# Designing a minibinder for an HD domain-containing protein

Our target is an HD domain-containing protein from Clostridiaceae.

Target sequence: MNFLALKIAWDVHKEQLRKGSRDPYIIHPIEVAVILYENGADEDILNAALLHDTIEDTKGDKKELINIIKQNFNKRTLDLILAVSEPLKISGSLSQEEEIKTWKYRKEHTIEFVKNSSRDVKMLICADKLSNIRSTYKEYKKVGKKVWENFNAGYREQKWYYLSLVEALSELQGFKMYDEFKCLVNEIFND

Starting binder: MIRELKKIFFKIFFHFLDQDLDDESIDFLEDILRKILKRLFPDYPKEREIFKNKFKEAVEKKRK

A model of the two together, with the target as the first chain:
Amino acid sequence: MNFLALKIAWDVHKEQLRKGSRDPYIIHPIEVAVILYENGADEDILNAALLHDTIEDTKGDKKELINIIKQNFNKRTLDLILAVSEPLKISGSLSQEEEIKTWKYRKEHTIEFVKNSSRDVKMLICADKLSNIRSTYKEYKKVGKKVWENFNAGYREQKWYYLSLVEALSELQGFKMYDEFKCLVNEIFND
Amino acid sequence: MIRELKKIFFKIFFHFLDQDLDDESIDFLEDILRKILKRLFPDYPKEREIFKNKFKEAVEKKRK
Repeated sequence: MNFLALKIAWDVHKEQLRKGSRDPYIIHPIEVAVILYENGADEDILNAALLHDTIEDTKGDKKELINIIKQNFNKRTLDLILAVSEPLKISGSLSQEEEIKTWKYRKEHTIEFVKNSSRDVKMLICADKLSNIRSTYKEYKKVGKKVWENFNAGYREQKWYYLSLVEALSELQGFKMYDEFKCLVNEIFND
Repeated sequence: MIRELKKIFFKIFFHFLDQDLDDESIDFLEDILRKILKRLFPDYPKEREIFKNKFKEAVEKKRK
């Protein structure tokens, strides 16, 4: 993975905190890159992992950031980043109210996209969601079901979403990251 | 929890040391590491210092 990708991710995320915990957001793209590295991802996927939330989350000019990524990496890296970015978040600012109201619609589109995506995109999404569910699991152990109060949707909606992702990512059976993802989802969302 | 986060940070920060980085980039890595460790492990100053010293040792070996 390229040092410039870490530098860009830091510049975007350095003041950002994760929902549910007060951890620095930068630990998320770092963890995603480490998960993918341990699962045999190539350099373009690793660079995309470090950068995957930068276009969505930058407070600066998104077109300028896209151009910086395009100039300093390659088309495949940029295409991977864009593929895992939510179109509504890139195209314009959603208000907090709009994010809550559109949650299920956005996740339905994500699930359908994941089902039809390439193996490379599925790998990136799997590592991303594994990092998210690891963080949620740690908070769940501390506060139980109250962890879901920090999210736009409650326990039942989150259960539906994560179980749907397990199915949509099933092409990745055999990867350690997929096995862990499925295991943690089933541990958190037991009935 | 502390053990897993240390493992993640060891992997990525030492990975970048294997690249041919200039002194400014290495100083940036040390600064980021210090800020992240202080934020994640505010109650573990001894563990933070051990991690920083291991990274500094690795940096010094690379500079030689």

Every structure and every change in binding we discuss is a prediction, and none has been measured.

## The first helix and the target's Phe3

We begin with arginine in place of the binder's Ile8, and predicted affinity is essentially unchanged. Isoleucine rests against the target's Glu31, whereas arginine only grazes Val34. The starting design remains our template, the best design so far and the one we edit next.

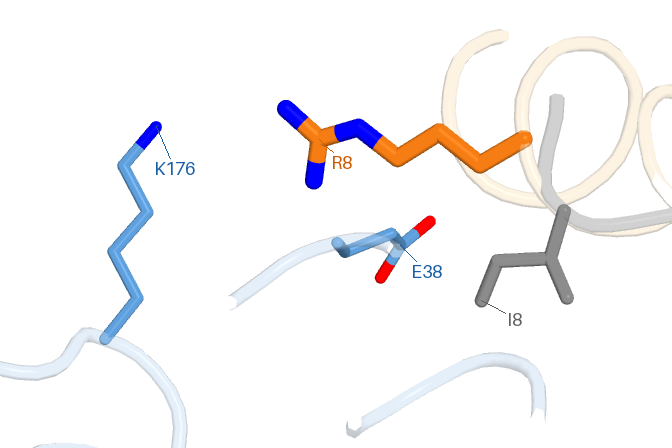
Arginine in place of Ile8 near the target's Glu38 and Lys176, with the old binder laid onto the new pose (old side chain gray, new orange, target blue). Here and below, any dashes link polar atoms that lie close in one sampled model; the text goes by what most predictions agree on, which may be fewer bonds.

Next comes glutamate in place of Ser25, on the binder's second helix. The predicted effect is neutral. Both side chains lie against the target's Phe3, and the added charge finds no partner, so we keep serine.

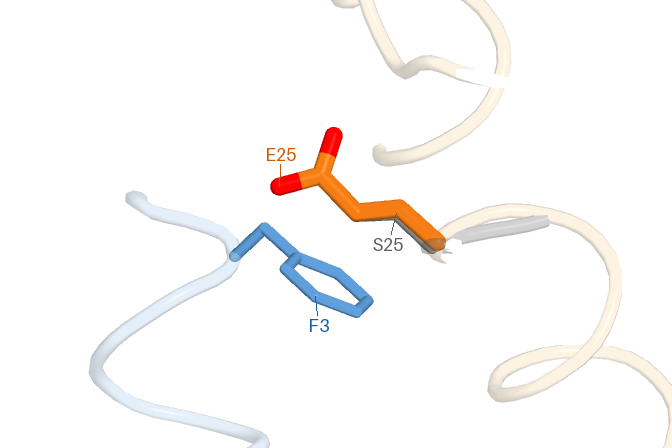
Glutamate in place of Ser25, beside the target's Phe3.

Now we put serine in place of the binder's Met1 and asparagine in place of Leu29. This variant underperforms badly in silico and is dropped. In the template, Met1 touches the target's Lys138 and Leu29 touches Phe3, but the variant cannot be placed reliably on the target. Both edits trade hydrophobic side chains for polar ones, and either could be responsible.

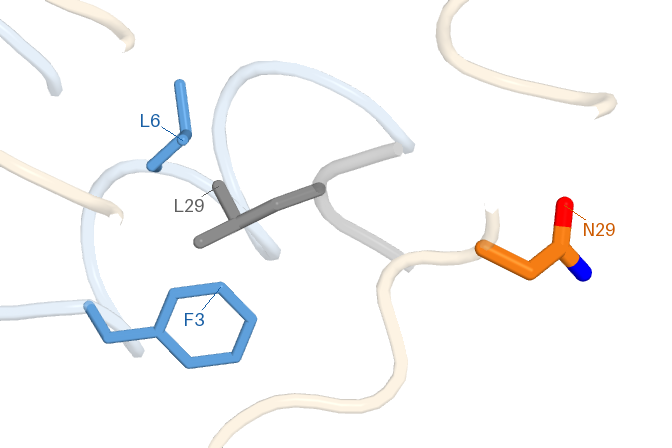
Asparagine in place of Leu29 near the target's Phe3 and Leu6, with the variant laid onto the earlier pose.

## Where the first helix sits

This trial combines arginine in place of Leu5 with serine in place of Ile8. Predicted affinity is higher, and the pair enters the template. Leu5 has no steady partner, while arginine lies against the target's Arg134 despite their like charges. Serine gives up isoleucine's contact with Glu31, meeting Val34 and hydrogen bonding to Glu38.

The pose also shifts. The binder's Ile12 leaves the target's Ile30 for Val34 and Tyr37, Gln19 gains a hydrogen bond to the Phe3 backbone, and Lys11 loses its salt bridge to Glu38. We cannot credit either edit alone.

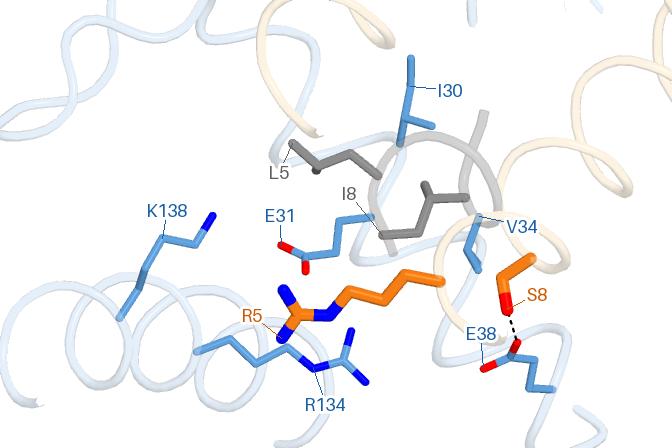
Arginine in place of Leu5 and serine in place of Ile8, with the target's Glu31, Val34, Glu38 and Arg134.

With leucine in place of Phe9 and isoleucine in place of Leu21, the design performs about equally in silico. Position 9 moves from the target's Ile30 to Ile27, and loop position 21 loses its hold on Phe3. As the pose shifts, Arg5 gains a salt bridge to the target's Asp23 and Ser8 loses its hydrogen bond to Glu38. Gains and losses may cancel, and the template stands.

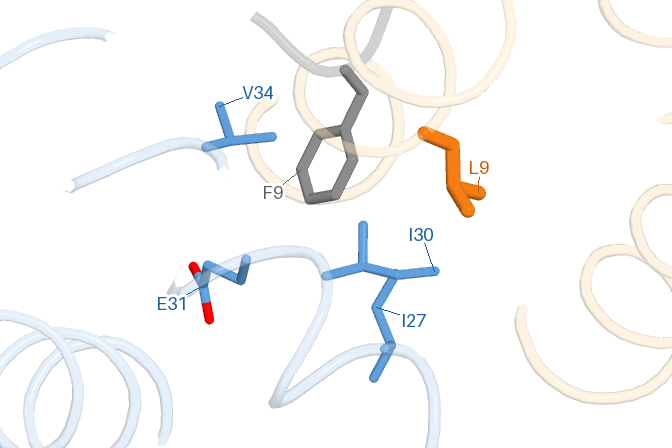
Leucine in place of Phe9, with the target's Ile27, Ile30, Glu31 and Val34.

## The second helix, from Pro24 to Phe3

Take leucine in place of the binder's Lys35. The predicted effect is positive, so we carry it forward. Lysine only brushes the target's Trp10, whereas leucine settles against Pro24, and the binder's Phe9 gains contact with Val34. A nonpolar side chain probably suits the neighboring proline and tryptophan rings better than a charged one.

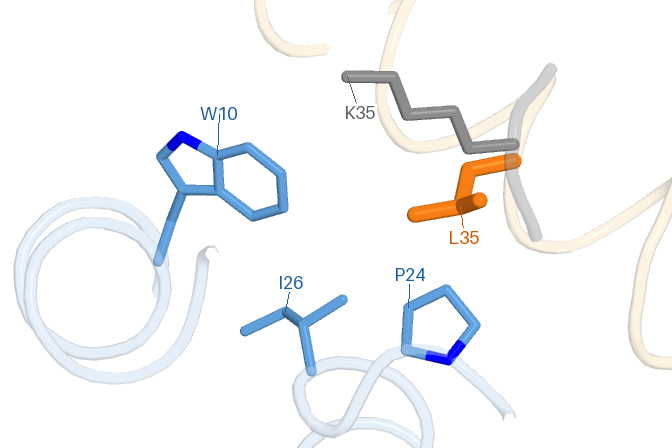
Leucine in place of Lys35, with the target's Trp10, Pro24 and Ile26.

At the same site we try glutamate in place of Leu35, and predicted affinity is lower. Glutamate makes no lasting contact with the target, and the binder's Arg39 loses its salt bridge to Asp23. Leucine outperforms both charges here, which supports a preference for nonpolar packing, and it stays.

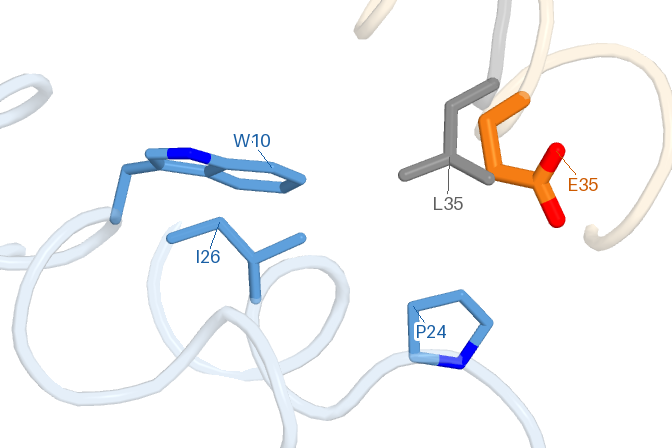
Glutamate in place of Leu35, with the target's Trp10, Pro24 and Ile26.

What about tyrosine in place of the binder's Leu29? The predicted effect is strongly negative, and we retain leucine. Leucine lies against the target's Phe3, but with tyrosine no dependable pose emerges. Since this edit comes alone, we know the position is sensitive. Perhaps it needs leucine's compact, nonpolar shape, which neither tyrosine nor asparagine offers.

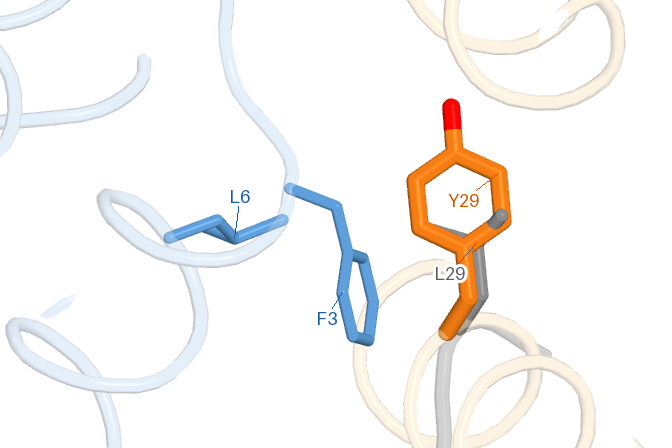
Tyrosine in place of Leu29, near the target's Phe3 and Leu6.

## Arg134, Glu38 and the Phe3 patch

We pair threonine in place of Arg5 with lysine in place of Leu29. Predicted affinity is far lower, so neither is kept. In the current template, Arg5 touches the target's Arg134 and forms a salt bridge with Glu180, while Leu29 meets Phe3. The variant's placement is too uncertain to read contacts from. Losing Leu29 could be enough, so we learn little about threonine.

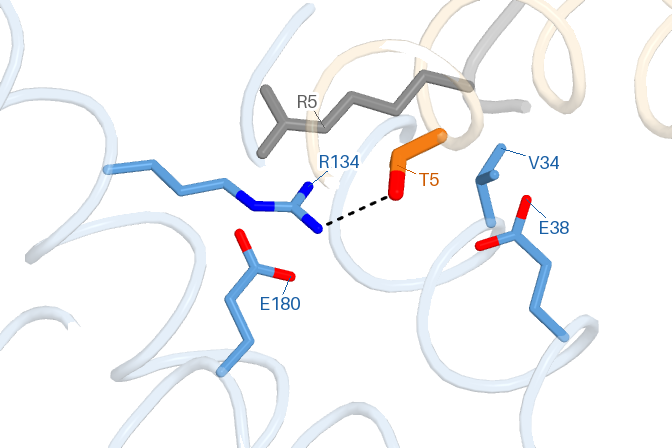
Threonine in place of Arg5, with the target's Val34, Glu38, Arg134 and Glu180.

Tyrosine in place of the binder's Ser8 leaves predicted affinity about where it is. The hydrogen bond to the target's Glu38 disappears, but the ring lies against both Glu38 and Tyr37, which may compensate. This position seems to accept very different sizes, and serine remains.

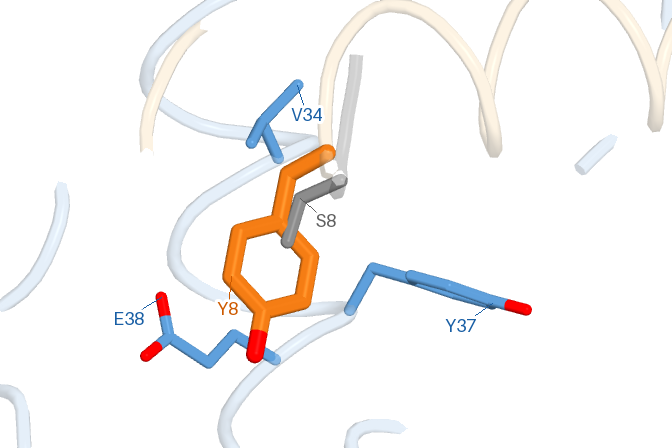
Tyrosine in place of Ser8, with the target's Val34, Tyr37 and Glu38.

Our next variant has aspartate in place of Arg5 and lysine in place of Phe28. It underperforms by a wide margin in silico and is set aside. Aspartate loses the salt bridge to the target's Glu180 and hardly reaches Arg134. Phe28 spans the target's Phe3, Leu6, Lys7 and Trp10, whereas lysine keeps only Phe3 and Trp10. A flexible, charged chain is probably a poor substitute for a ring on this largely hydrophobic patch, though either edit may contribute.

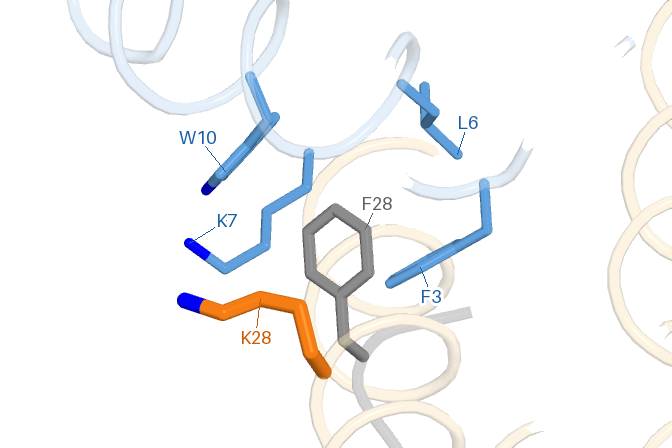
Lysine in place of Phe28, with the target's Phe3, Leu6, Lys7 and Trp10.

## Polar contacts at Asp23, Tyr37 and Lys7

Further along the second helix, we put histidine in place of Arg39. It outperforms the template in silico and is adopted. The salt bridge to the target's Asp23 becomes a hydrogen bond, while contact with Pro24 and Ile27 persists. The compact ring may fit better, but the contacts do not clearly explain the gain.

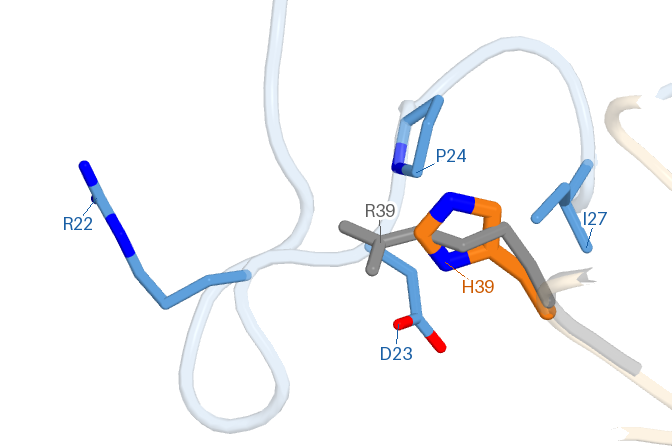
Histidine in place of Arg39, with the target's Arg22, Asp23, Pro24 and Ile27.

Then come glutamate in place of Lys11 and aspartate in place of Ser25. Together their predicted effect is positive, and both join the template. Position 11 still touches the target's Tyr37 and now hydrogen bonds to it. Position 25 stays against Phe3 and adds a salt bridge to Lys7, although the binder's Leu35 loses contact with Pro24.

Either new polar interaction could help. Recall that glutamate at position 25 makes no predicted difference in the starting design, so negative charge alone may not suffice there.

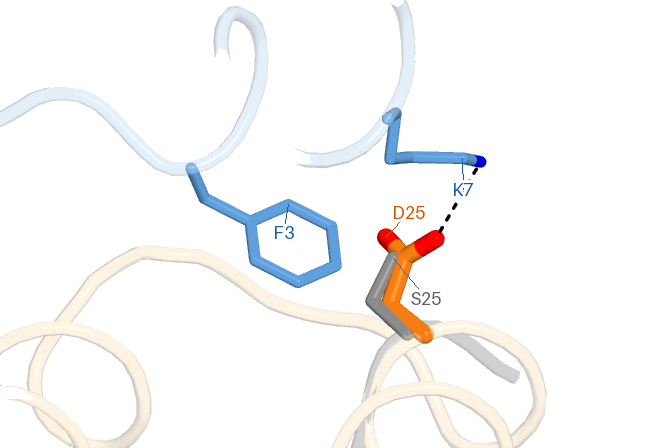
Aspartate in place of Ser25, with the target's Phe3 and Lys7.

## The target's N-terminus and Tyr37

Consider lysine in place of Glu4 with leucine in place of Gln19. Predicted affinity is lower, and the template is unchanged. Glu4 scarcely touches the target's Glu38, while lysine brings a like charge near Lys176. In the binder's loop, leucine still meets Phe3 but cannot make glutamine's side-chain hydrogen bonds to the backbone of Met1 and Phe3. The binder's His15 also loses its bond to Met1. Repulsion, lost hydrogen bonds or both may be the cause.

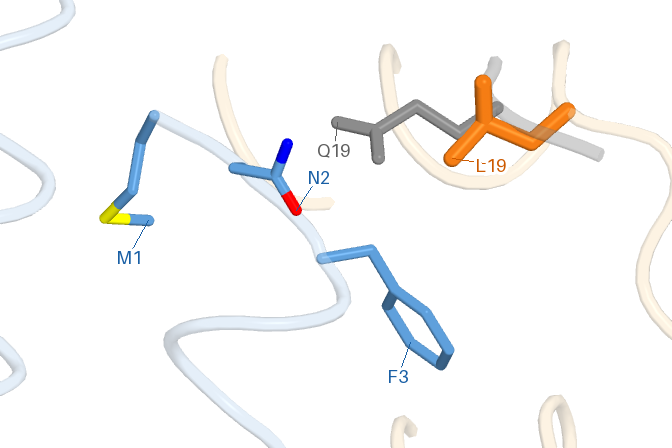
Leucine in place of Gln19, with the target's Met1, Asn2 and Phe3.

We turn to leucine in place of His15 and phenylalanine in place of Asp25. The predicted effect is sharply negative, and we discard the pair. Leucine touches the target's Tyr37 but forfeits histidine's hydrogen bond to the Met1 backbone. Phenylalanine still meets Phe3, without the salt bridge to Lys7. Nonpolar contact apparently fails to replace these interactions, though we cannot divide the loss between the edits.

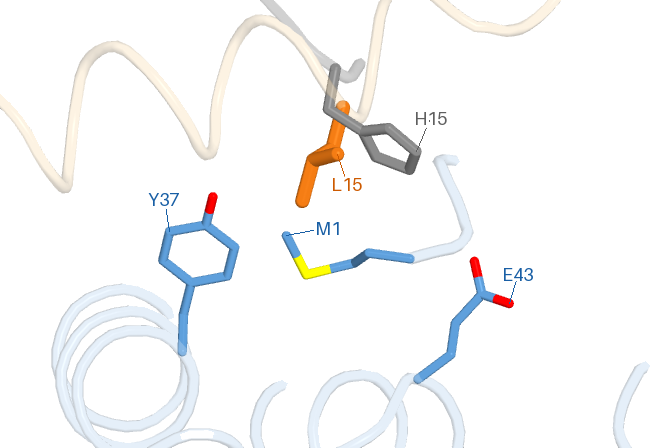
Leucine in place of His15, with the target's Met1, Tyr37 and Glu43.

With valine in place of the binder's Ile12, predicted affinity is higher, and valine enters the template. Both side chains touch the target's Met1, Val34 and Tyr37, so the contacts leave the gain unexplained. Being one carbon smaller, valine may simply fit more comfortably.

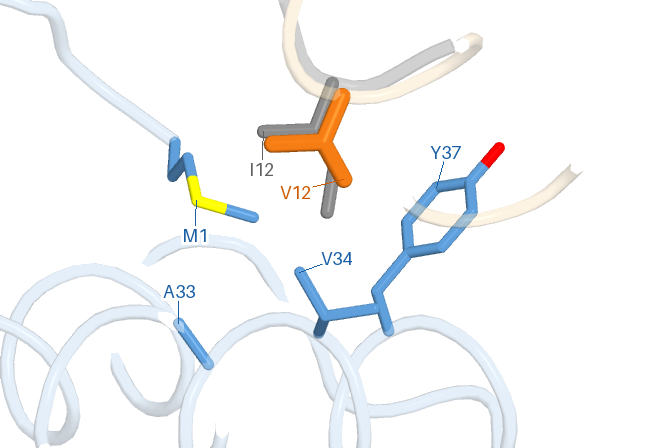
Valine in place of Ile12, with the target's Met1, Ala33, Val34 and Tyr37.

## The whole interface

That template is our best design overall. It far outperforms the start in silico, with a confidently predicted interface, and carries Arg5, Ser8, Glu11, Val12, Asp25, Leu35 and His39.

Final binder: MIRERKKSFFEVFFHFLDQDLDDEDIDFLEDILRLILKHLFPDYPKEREIFKNKFKEAVEKKRK

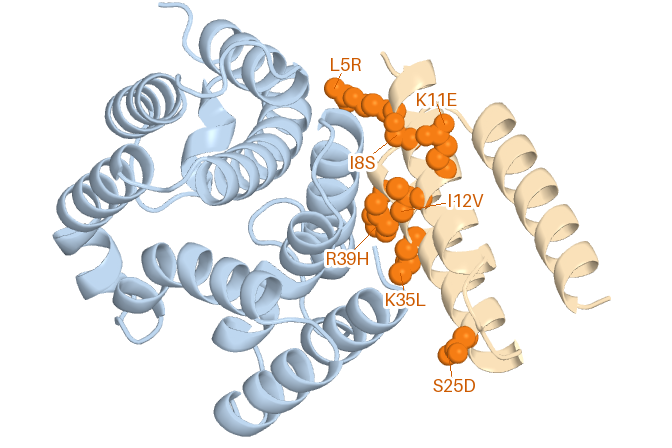
The final complex, with the target pale blue, the binder pale orange and the side chains that differ from the start as orange spheres.

So what does this target want? The predictions favor hydrophobic cover over its Phe3, Leu6 and Trp10, supplied by the binder's Phe16, Leu21, Phe28, Leu29, Ile32 and Leu35. They also favor a small nonpolar residue at binder position 12, against Val34 and Tyr37. The binder's Ile36 and Leu40 cover the target's Ile27, though neither is tested.

Around this core, the predictions favor matched polar groups. The binder's His15 and Gln19 bond to the target's N-terminal backbone, and His39 bonds to Asp23. Its Arg5 pairs with Glu180, Glu11 with Tyr37 and Asp25 with Lys7. Of these, only His39 is tested alone. Position 8 is comparatively tolerant.

Above all, the predictions argue against replacing the binder's Leu29, and against charge at position 35. With less certainty, because the edits come in pairs, they also argue against lysine at 4 or 28, aspartate at 5, and nonpolar side chains at 15, 19 or 25.